The target is a right-handed beta helix domain-containing protein from an Acidobacteriota bacterium, possibly just one domain of it. Its binding site spans several loops and the neighboring strands, and the binder is a nanobody.

Target sequence: MQGSNNSLRWNETTGNGYAVPNDDFGIGILSGDNNLVEENTAYGNTNGIIIFPPATNTRVRGNVVVGNPPIQQSTGVPGTAGVDIWDQSAPGATSFDKNICVTGVNAPCPNLAPSQVPRKPGL

Starting nanobody: EVQLVESGGGLVQPGGSLRLSCVGSGRTSSIGNVGWYRQAPGQEPEFLARIFTNGRAYYADSVKGRFTISRDLAKSTVYLQMDYLKPEDTAVYYCNAGVYLSLAIAWGQGTQVTVSS

Predicted starting complex, target first:
């Protein structure tokens, strides 16, 4: 999703980005202002939801975002370093409400992974 | 640790073209999705384009049709071809990328593009 004042609702996204870690998503907000991501389901992706800079005033609510990446079987699928929700936008640029997620970066999920890279100044 | 280095910036006349490169470095550098951004003095940063490892590319409306993002996975390099350049394209251009086997994001140092007569 890019552009402003859009709504993304009632989508089911799965199987995205499985071959390369930190690459793809079930739902992505690439830029824009005042976008709504509501009541979607994302599972089996490398990352469930990613919000990229310079997205702002993004509202993420009522989504079910679990199993991103899926629990890996003993086959050793490479590239499983992802999370259910990854907010890469500026602090305070995204609001979250009533989402179901397990893993996250800068998102209110029970199991948080630390972000390793400082934001570029101005972004 | 992976570092990104932008190159290919410079001075160009209106209507001209430039190709920017974003090169990942590191022992076994492998980068995921790569985005291009720009910022002019006194302006907000602007998203331009992003490319994924499957080759899917997305463009901001302001540059669609003039800019083309591409990648060479074997070289860990992403290119931004900029055609029909205008004075308003004058800015510092940055890339960012996801880092292999990590939840880390790397940013480049920036390369200056100046479009002027």
């Amino acid at each position: 999703m890019q552009g402003s004042n859009n709504s993304l609702r009632w989508n089911e996204t799965t199987g995205n980005g499985y071959a390369v870690p930190n690459d793809d998503f079930g739902i992505g907000i690439l830029s824009g202002d005042n976008n709504l991501v509501e009541e979607n389901t994302a599972y089996g992706n490398t990352n469930g939801i990613i919000i990229f800079p310079p997205a702002t005033n993004t509202r993420v609510r009522g989504n079910v975002v679990v199993g991103n990446p899926p629990i890996q079987q003993s086959t050793g699928v490479p590239g499983t370093a992802g999370v259910d929700i990854w907010d890469q936008s500026a602090p305070g640029a995204t609001s979250f409400d009533k989402n179901i997620c397990v893993t996250g970066v800068n998102a209110p999920c029970p199991n948080l992974a630390p972000s390793q890279v400082p934001r570029k100044p101005g972004l | 640790e992976v570092q990104l280095v932008e190159s290919g910036g410079g001075l160009v006349q209106p209507g001209g073209s430039l190709r920017l490169s974003c090169v990942g470095s590191g022992r076994t550098s492998s980068i995921g999705n790569v985005g291009w951004y720009r910022q002019a003095p006194g302006q907000e940063p602007e998203f331009l384009a992003r490319i994924f490892t499957n080759g899917r590319a997305y463009y901001a409306d302001s540059v669609k049709g003039r800019f083309t993002i591409s990648r060479d996975l074997a070289k860990s390099t992403v290119y931004l071809q900029m055609d029909y350049l205008k004075p308003e394209d004058t800015a510092v251009y940055y890339c960012n990328a996801g880092v292999y086997l990590s939840l880390a994001i790397a940013w480049g140092q920036g390369t200056q593009v100046t479009v002027s007569s």

All structures and binding outcomes here are computational predictions, not experimental measurements. Residues are numbered sequentially along each chain, not by an antibody scheme. All mutations are in the nanobody, and each round is made from and compared with the baseline, the best design so far.

What do Y59N and A104Q do, when Y59 in CDR2 makes a backbone hydrogen bond to target Q2 and A104 in CDR3 grazes target Q116 and V117? The design ranks about the same, so the baseline stays. N59 keeps the bond, which needs no particular side chain, and Q104 rests against target Q116. Gains and losses elsewhere may cancel out.

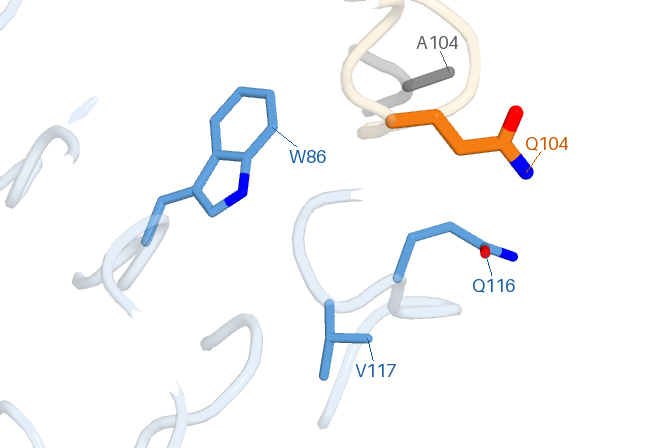
A104Q near target W86, Q116 and V117, with the old side chain gray, the new one orange and target residues blue. Only one of the repeated predictions is pictured each time, with dashes for its possible hydrogen bonds; the text follows the consensus of the predictions, so the two can differ.

How do N54Q, Y59V and S102G fare? N54 brushes target D24, while Y59 and S102 make backbone hydrogen bonds to target Q2 and N22. The variant ranks far worse and is dropped. It has no reliable placement on the target, and the old contacts do not single out a cause.

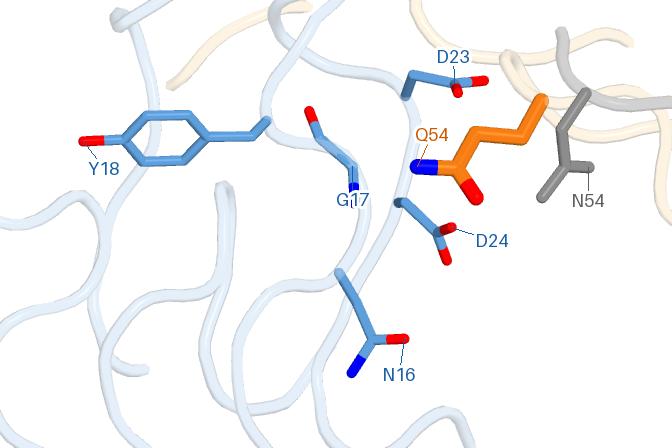
N54Q overlaid on the baseline pose, near target N16, D23 and D24.

What follows from V99I, L101M and L103S in CDR3? V99 and L101 only skim the target, whereas L103 lies against target G82, V83 and W86. This set ranks far worse, with no dependable docking. A small polar serine may leave that nonpolar patch uncovered, though the other mutations could contribute.

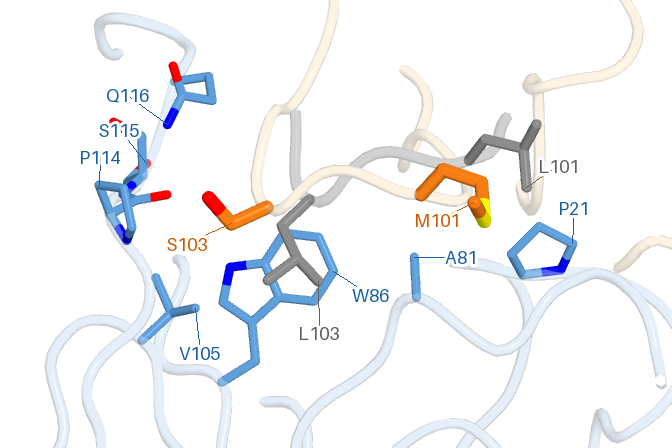
L103S and L101M overlaid on the baseline pose, near target P21, A81 and W86.

Consider G32W, N33R and L103Y. In CDR1, G32 grazes target N22 and D23 and N33 hydrogen-bonds to target D23, while L103 covers target W86. How does the combination rank? Far worse, and its position is uncertain. All three side chains grow, so crowding is plausible.

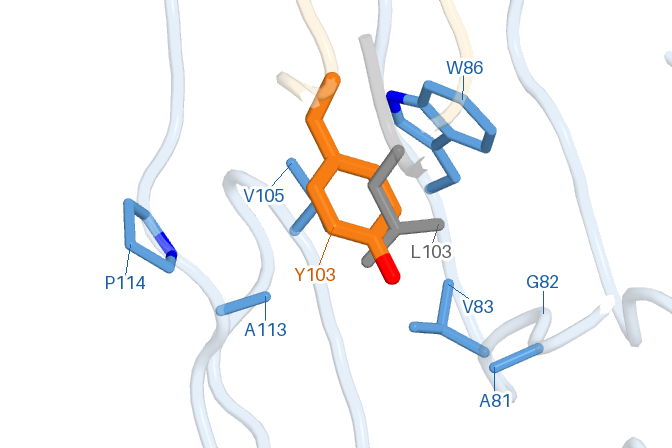
L103Y near target G82, V83 and W86.

What happens with T53S and R56Y in CDR2, where T53 touches target V20 and hydrogen-bonds to target D23, and R56 forms a salt bridge with target D24? The pair ranks far worse, without a trustworthy pose. Tyrosine cannot supply the positive charge that complements the aspartate, which may be part of the cost.

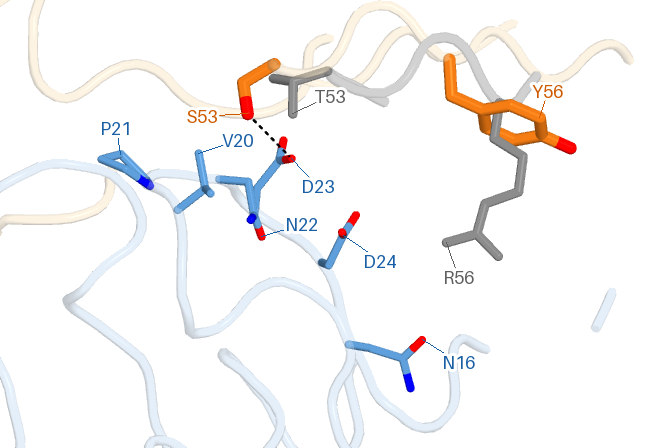
T53S and R56Y near target V20, D23 and D24.

Y58 in CDR2 leans on target L30, and I105 in CDR3 on target W86, Q88 and V117. Where do Y58I and I105P leave the design? It ranks far worse and finds no convincing fit. Proline may distort CDR3, and isoleucine lacks the reach of the tyrosine ring.

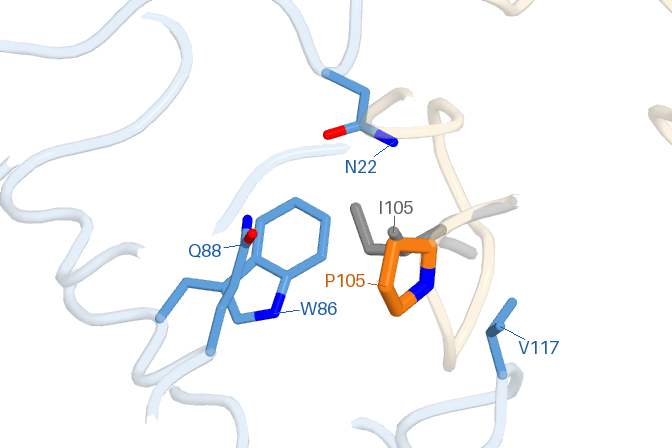
I105P overlaid on the baseline pose, near target W86, Q88 and V117.

What about G32V, N33H and I105Y? G32 and N33 sit at target D23, with N33 hydrogen-bonded to it, and I105 meets target W86, Q88 and V117. The result ranks far worse, with no settled pose. This second drop after enlarging positions 32 and 33 suggests limited room, although neither round isolates them.

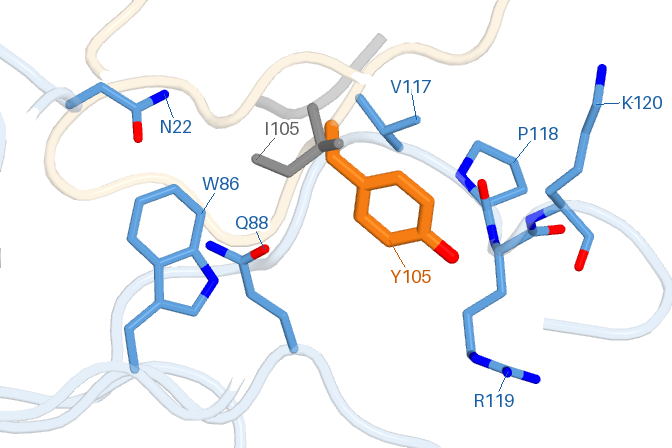
I105Y overlaid on the baseline pose, near target W86, Q88 and V117.

How do L101V and I105R compare, given that L101 skims target P21, G79 and A81 and I105 rests on target W86, Q88 and V117? They rank far worse, and the model cannot place the nanobody reliably. A long, charged arginine may suit that partly nonpolar surface poorly.

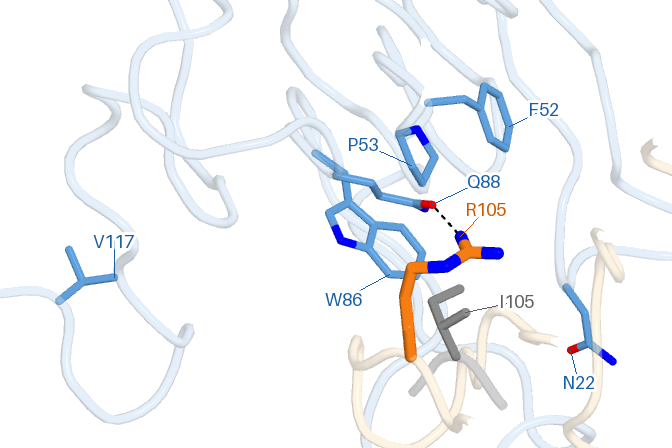
I105R near target W86, Q88 and V117.

N33 hydrogen-bonds to target D23, R50 lies against target F52, and the nanobody's own F52 covers target D23, D24, F25 and F52. What comes of N33S, R50S and F52I? The design ranks far worse and lacks a credible docking. Shrinking these side chains together probably hollows out the middle of the interface.

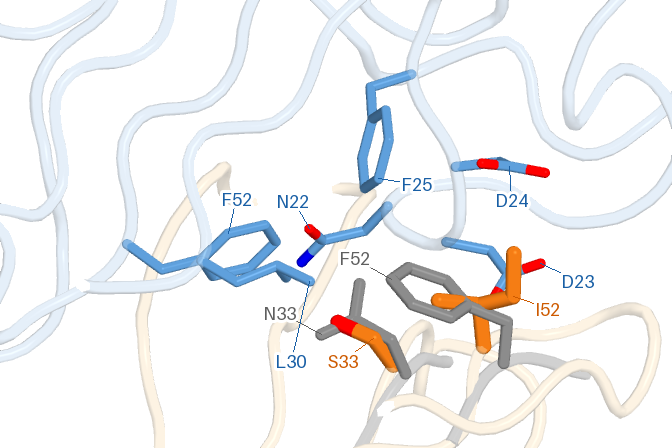
F52I and N33S overlaid on the baseline pose, near target D23, F25 and F52.

What is the effect of F52Y and Y58W, when nanobody F52 sits over target D23 to F25 and Y58 against target L30? Although both stay aromatic, the variant ranks far worse, with no firm pose. The added hydroxyl or the larger ring may not fit.

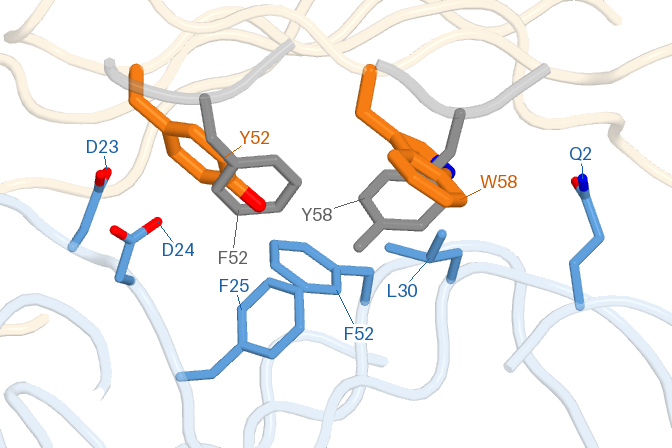
F52Y and Y58W near target D24, F25 and L30.

Take Y58I, G98K and S102H. Y58 touches target L30, G98 grazes target N22, and S102 makes a backbone hydrogen bond to that same asparagine. How do they do? They rank far worse, again without a dependable placement. Every replacement of Y58 has accompanied a drop, which hints that its ring matters but does not prove it.

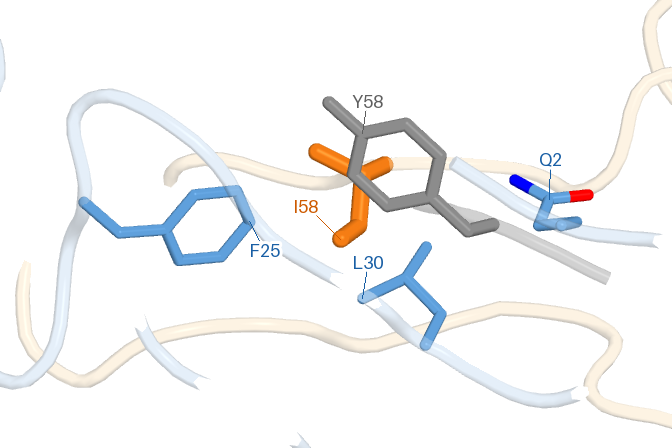
Y58I near target Q2, F25 and L30.

What do T53R and S102G bring? T53 touches target V20 and hydrogen-bonds to target D23, and S102 bonds through the backbone to target N22. This pair ranks better and becomes the baseline. R53 keeps the backbone bond to target D23 and lies against it, while G102 makes no lasting contact. The pose shifts, so that Y100 in CDR3 meets target D23 and hydrogen-bonds to target N47, as framework P45 and Y94 leave the target's tail. Arginine may suit the acidic loop and glycine may let CDR3 resettle, but their effects cannot be separated. S102G also appeared in round 2, so it is not ruinous in every setting.

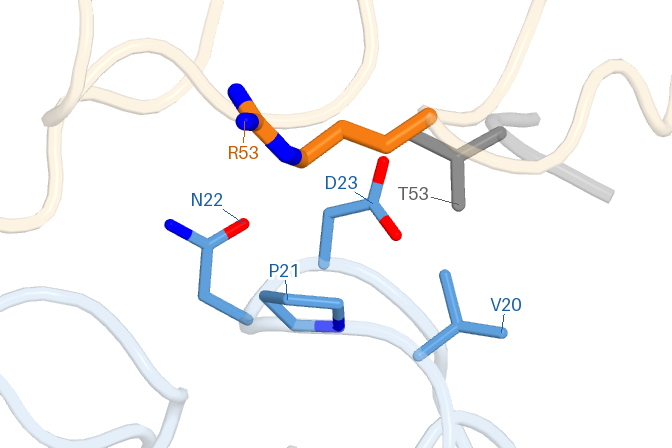
T53R near target V20, P21 and D23.

How does the new baseline respond to S29D, R56K and A104S? S29 in CDR1 brushes target V77, R56 forms its salt bridge with target D24, and A104 now grazes target W86. The design ranks better, and all three mutations carry forward. D29 settles against target V77, K56 keeps the salt bridge and also packs against target D24, and S104 remains marginal. Closer fit with the charge preserved may explain the predicted gain, though no single mutation can take the credit.

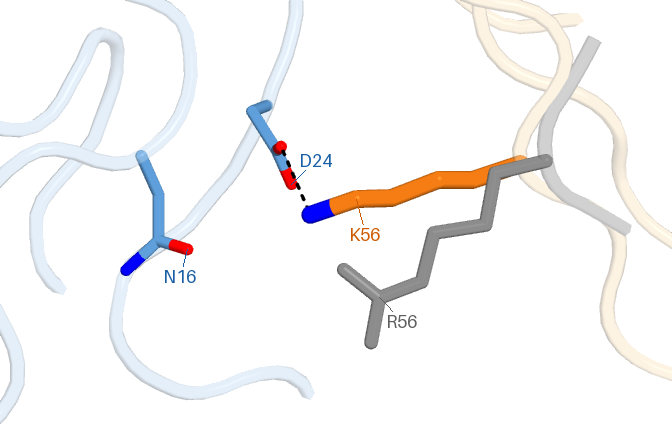
R56K near target N16 and D24.

What results from D29S, R53Q and Y100R? D29 touches target V77, and R53 lies along target P21 and D23. Y100 hydrogen-bonds to target D23 and N47 and nestles against target T75, A81, G82 and W86. The variant ranks far worse and is set aside. S29 loses steady contact, and Q53 and R100 only skim the surface. Tyrosine offers both a flat ring and a hydroxyl, so its loss is a likely contributor.

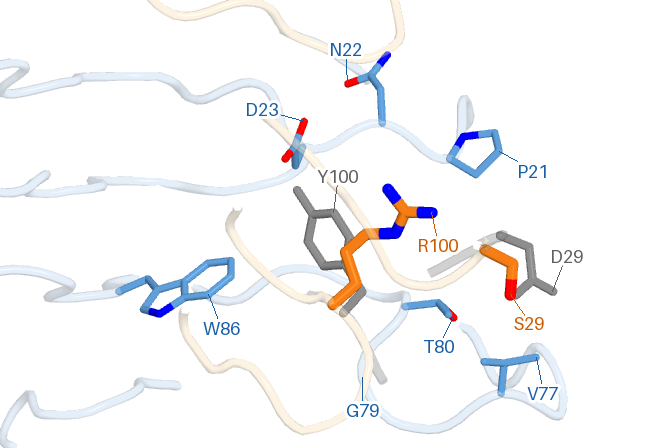
Y100R and D29S near target D23, V77 and W86.

G98 grazes target W86 and Q88, and I105 now rests on target Q88. What do G98A and I105V change? The ranking holds about level, and the baseline is kept. A98 reaches target W86 and V105 of the nanobody still meets target Q88, but D29 slips off target V77 and Y100 off target T75. Small nonpolar adjustments seem tolerable here.

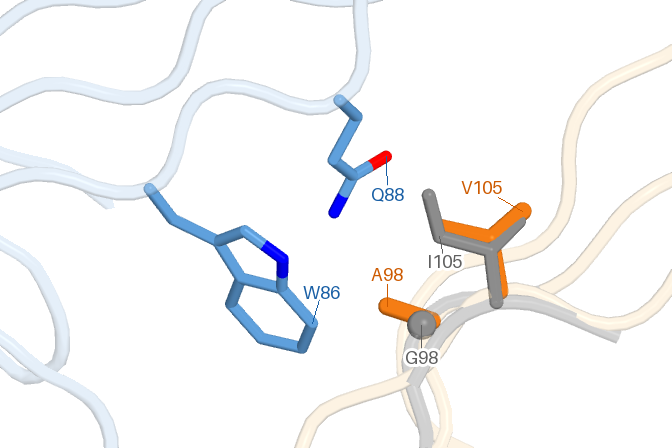
G98A and I105V near target W86 and Q88.

And N54S with V99I, where N54 now hydrogen-bonds to target D24 and V99 lightly touches target W86? The pair ranks far worse. S54 makes no steady contact, I99 stays peripheral, Y100 loses target N47 and T75, and D29 leaves target V77. Serine may be too short to reach the aspartate, or isoleucine may nudge CDR3 out of place.

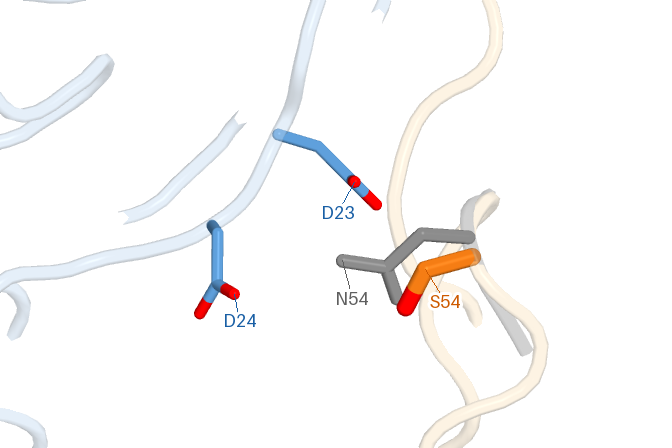
N54S near target D23 and D24.

What do K56R, Y100V and L103I produce? K56 pairs with target D24, Y100 bridges target D23, N47 and W86, and L103 lies on target W86 and V105. The design ranks far worse and has no reliable pose. Arginine formed the salt bridge in earlier baselines, so suspicion falls more on CDR3, especially on a valine that cannot replace the tyrosine's ring or hydroxyl.

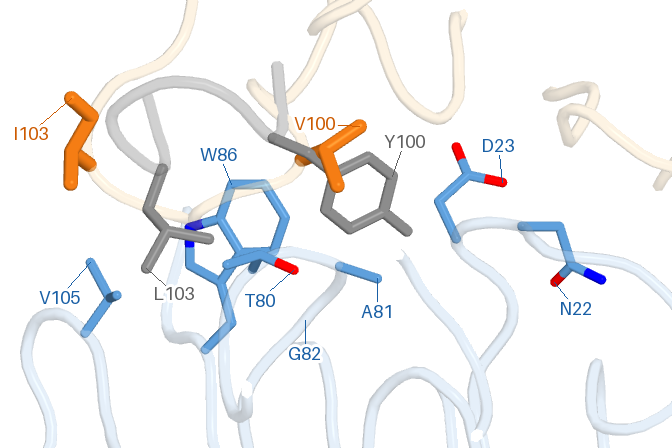
Y100V and L103I near target D23, W86 and V105.

The best design overall comes from round 13 and carries S29D, T53R, R56K, S102G and A104S. It ranks far better than the start, and its predicted interface is moderately confident.

Final nanobody: EVQLVESGGGLVQPGGSLRLSCVGSGRTDSIGNVGWYRQAPGQEPEFLARIFRNGKAYYADSVKGRFTISRDLAKSTVYLQMDYLKPEDTAVYYCNAGVYLGLSIAWGQGTQVTVSS

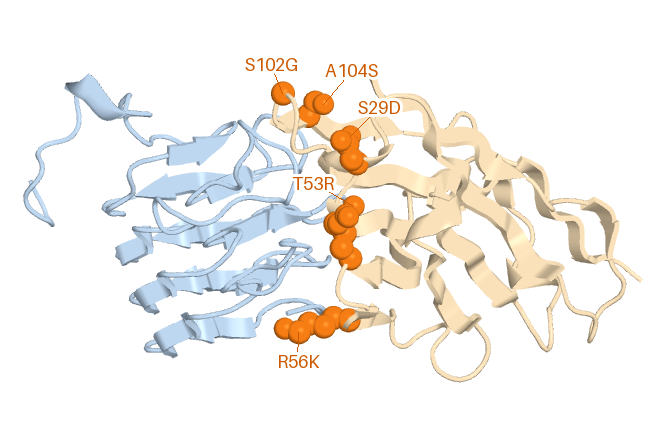
The final complex, with the target pale blue, the nanobody pale orange and side chains that differ from the start as orange spheres.

The predictions favor a binder that surrounds the target's acidic D23 and D24 with hydrogen-bonding and positive side chains: asparagine at nanobody positions 33 and 54, arginine at 53, and lysine or arginine at 56. They favor keeping nanobody F52 and Y58 over target F25 and L30, with Y37, F47 and R50 covering the adjoining surface. In CDR3, they favor tyrosine at 100 to link target D23, N47 and W86, leucine at 103 against target W86, and isoleucine or valine at 105 beside target Q88. Because the mutations came in groups, the cautions are inferences: avoid bulk at 32 and 33, loss of the charge at 56, proline or large residues at 105, and replacement of the aromatics at 52, 58 and 100.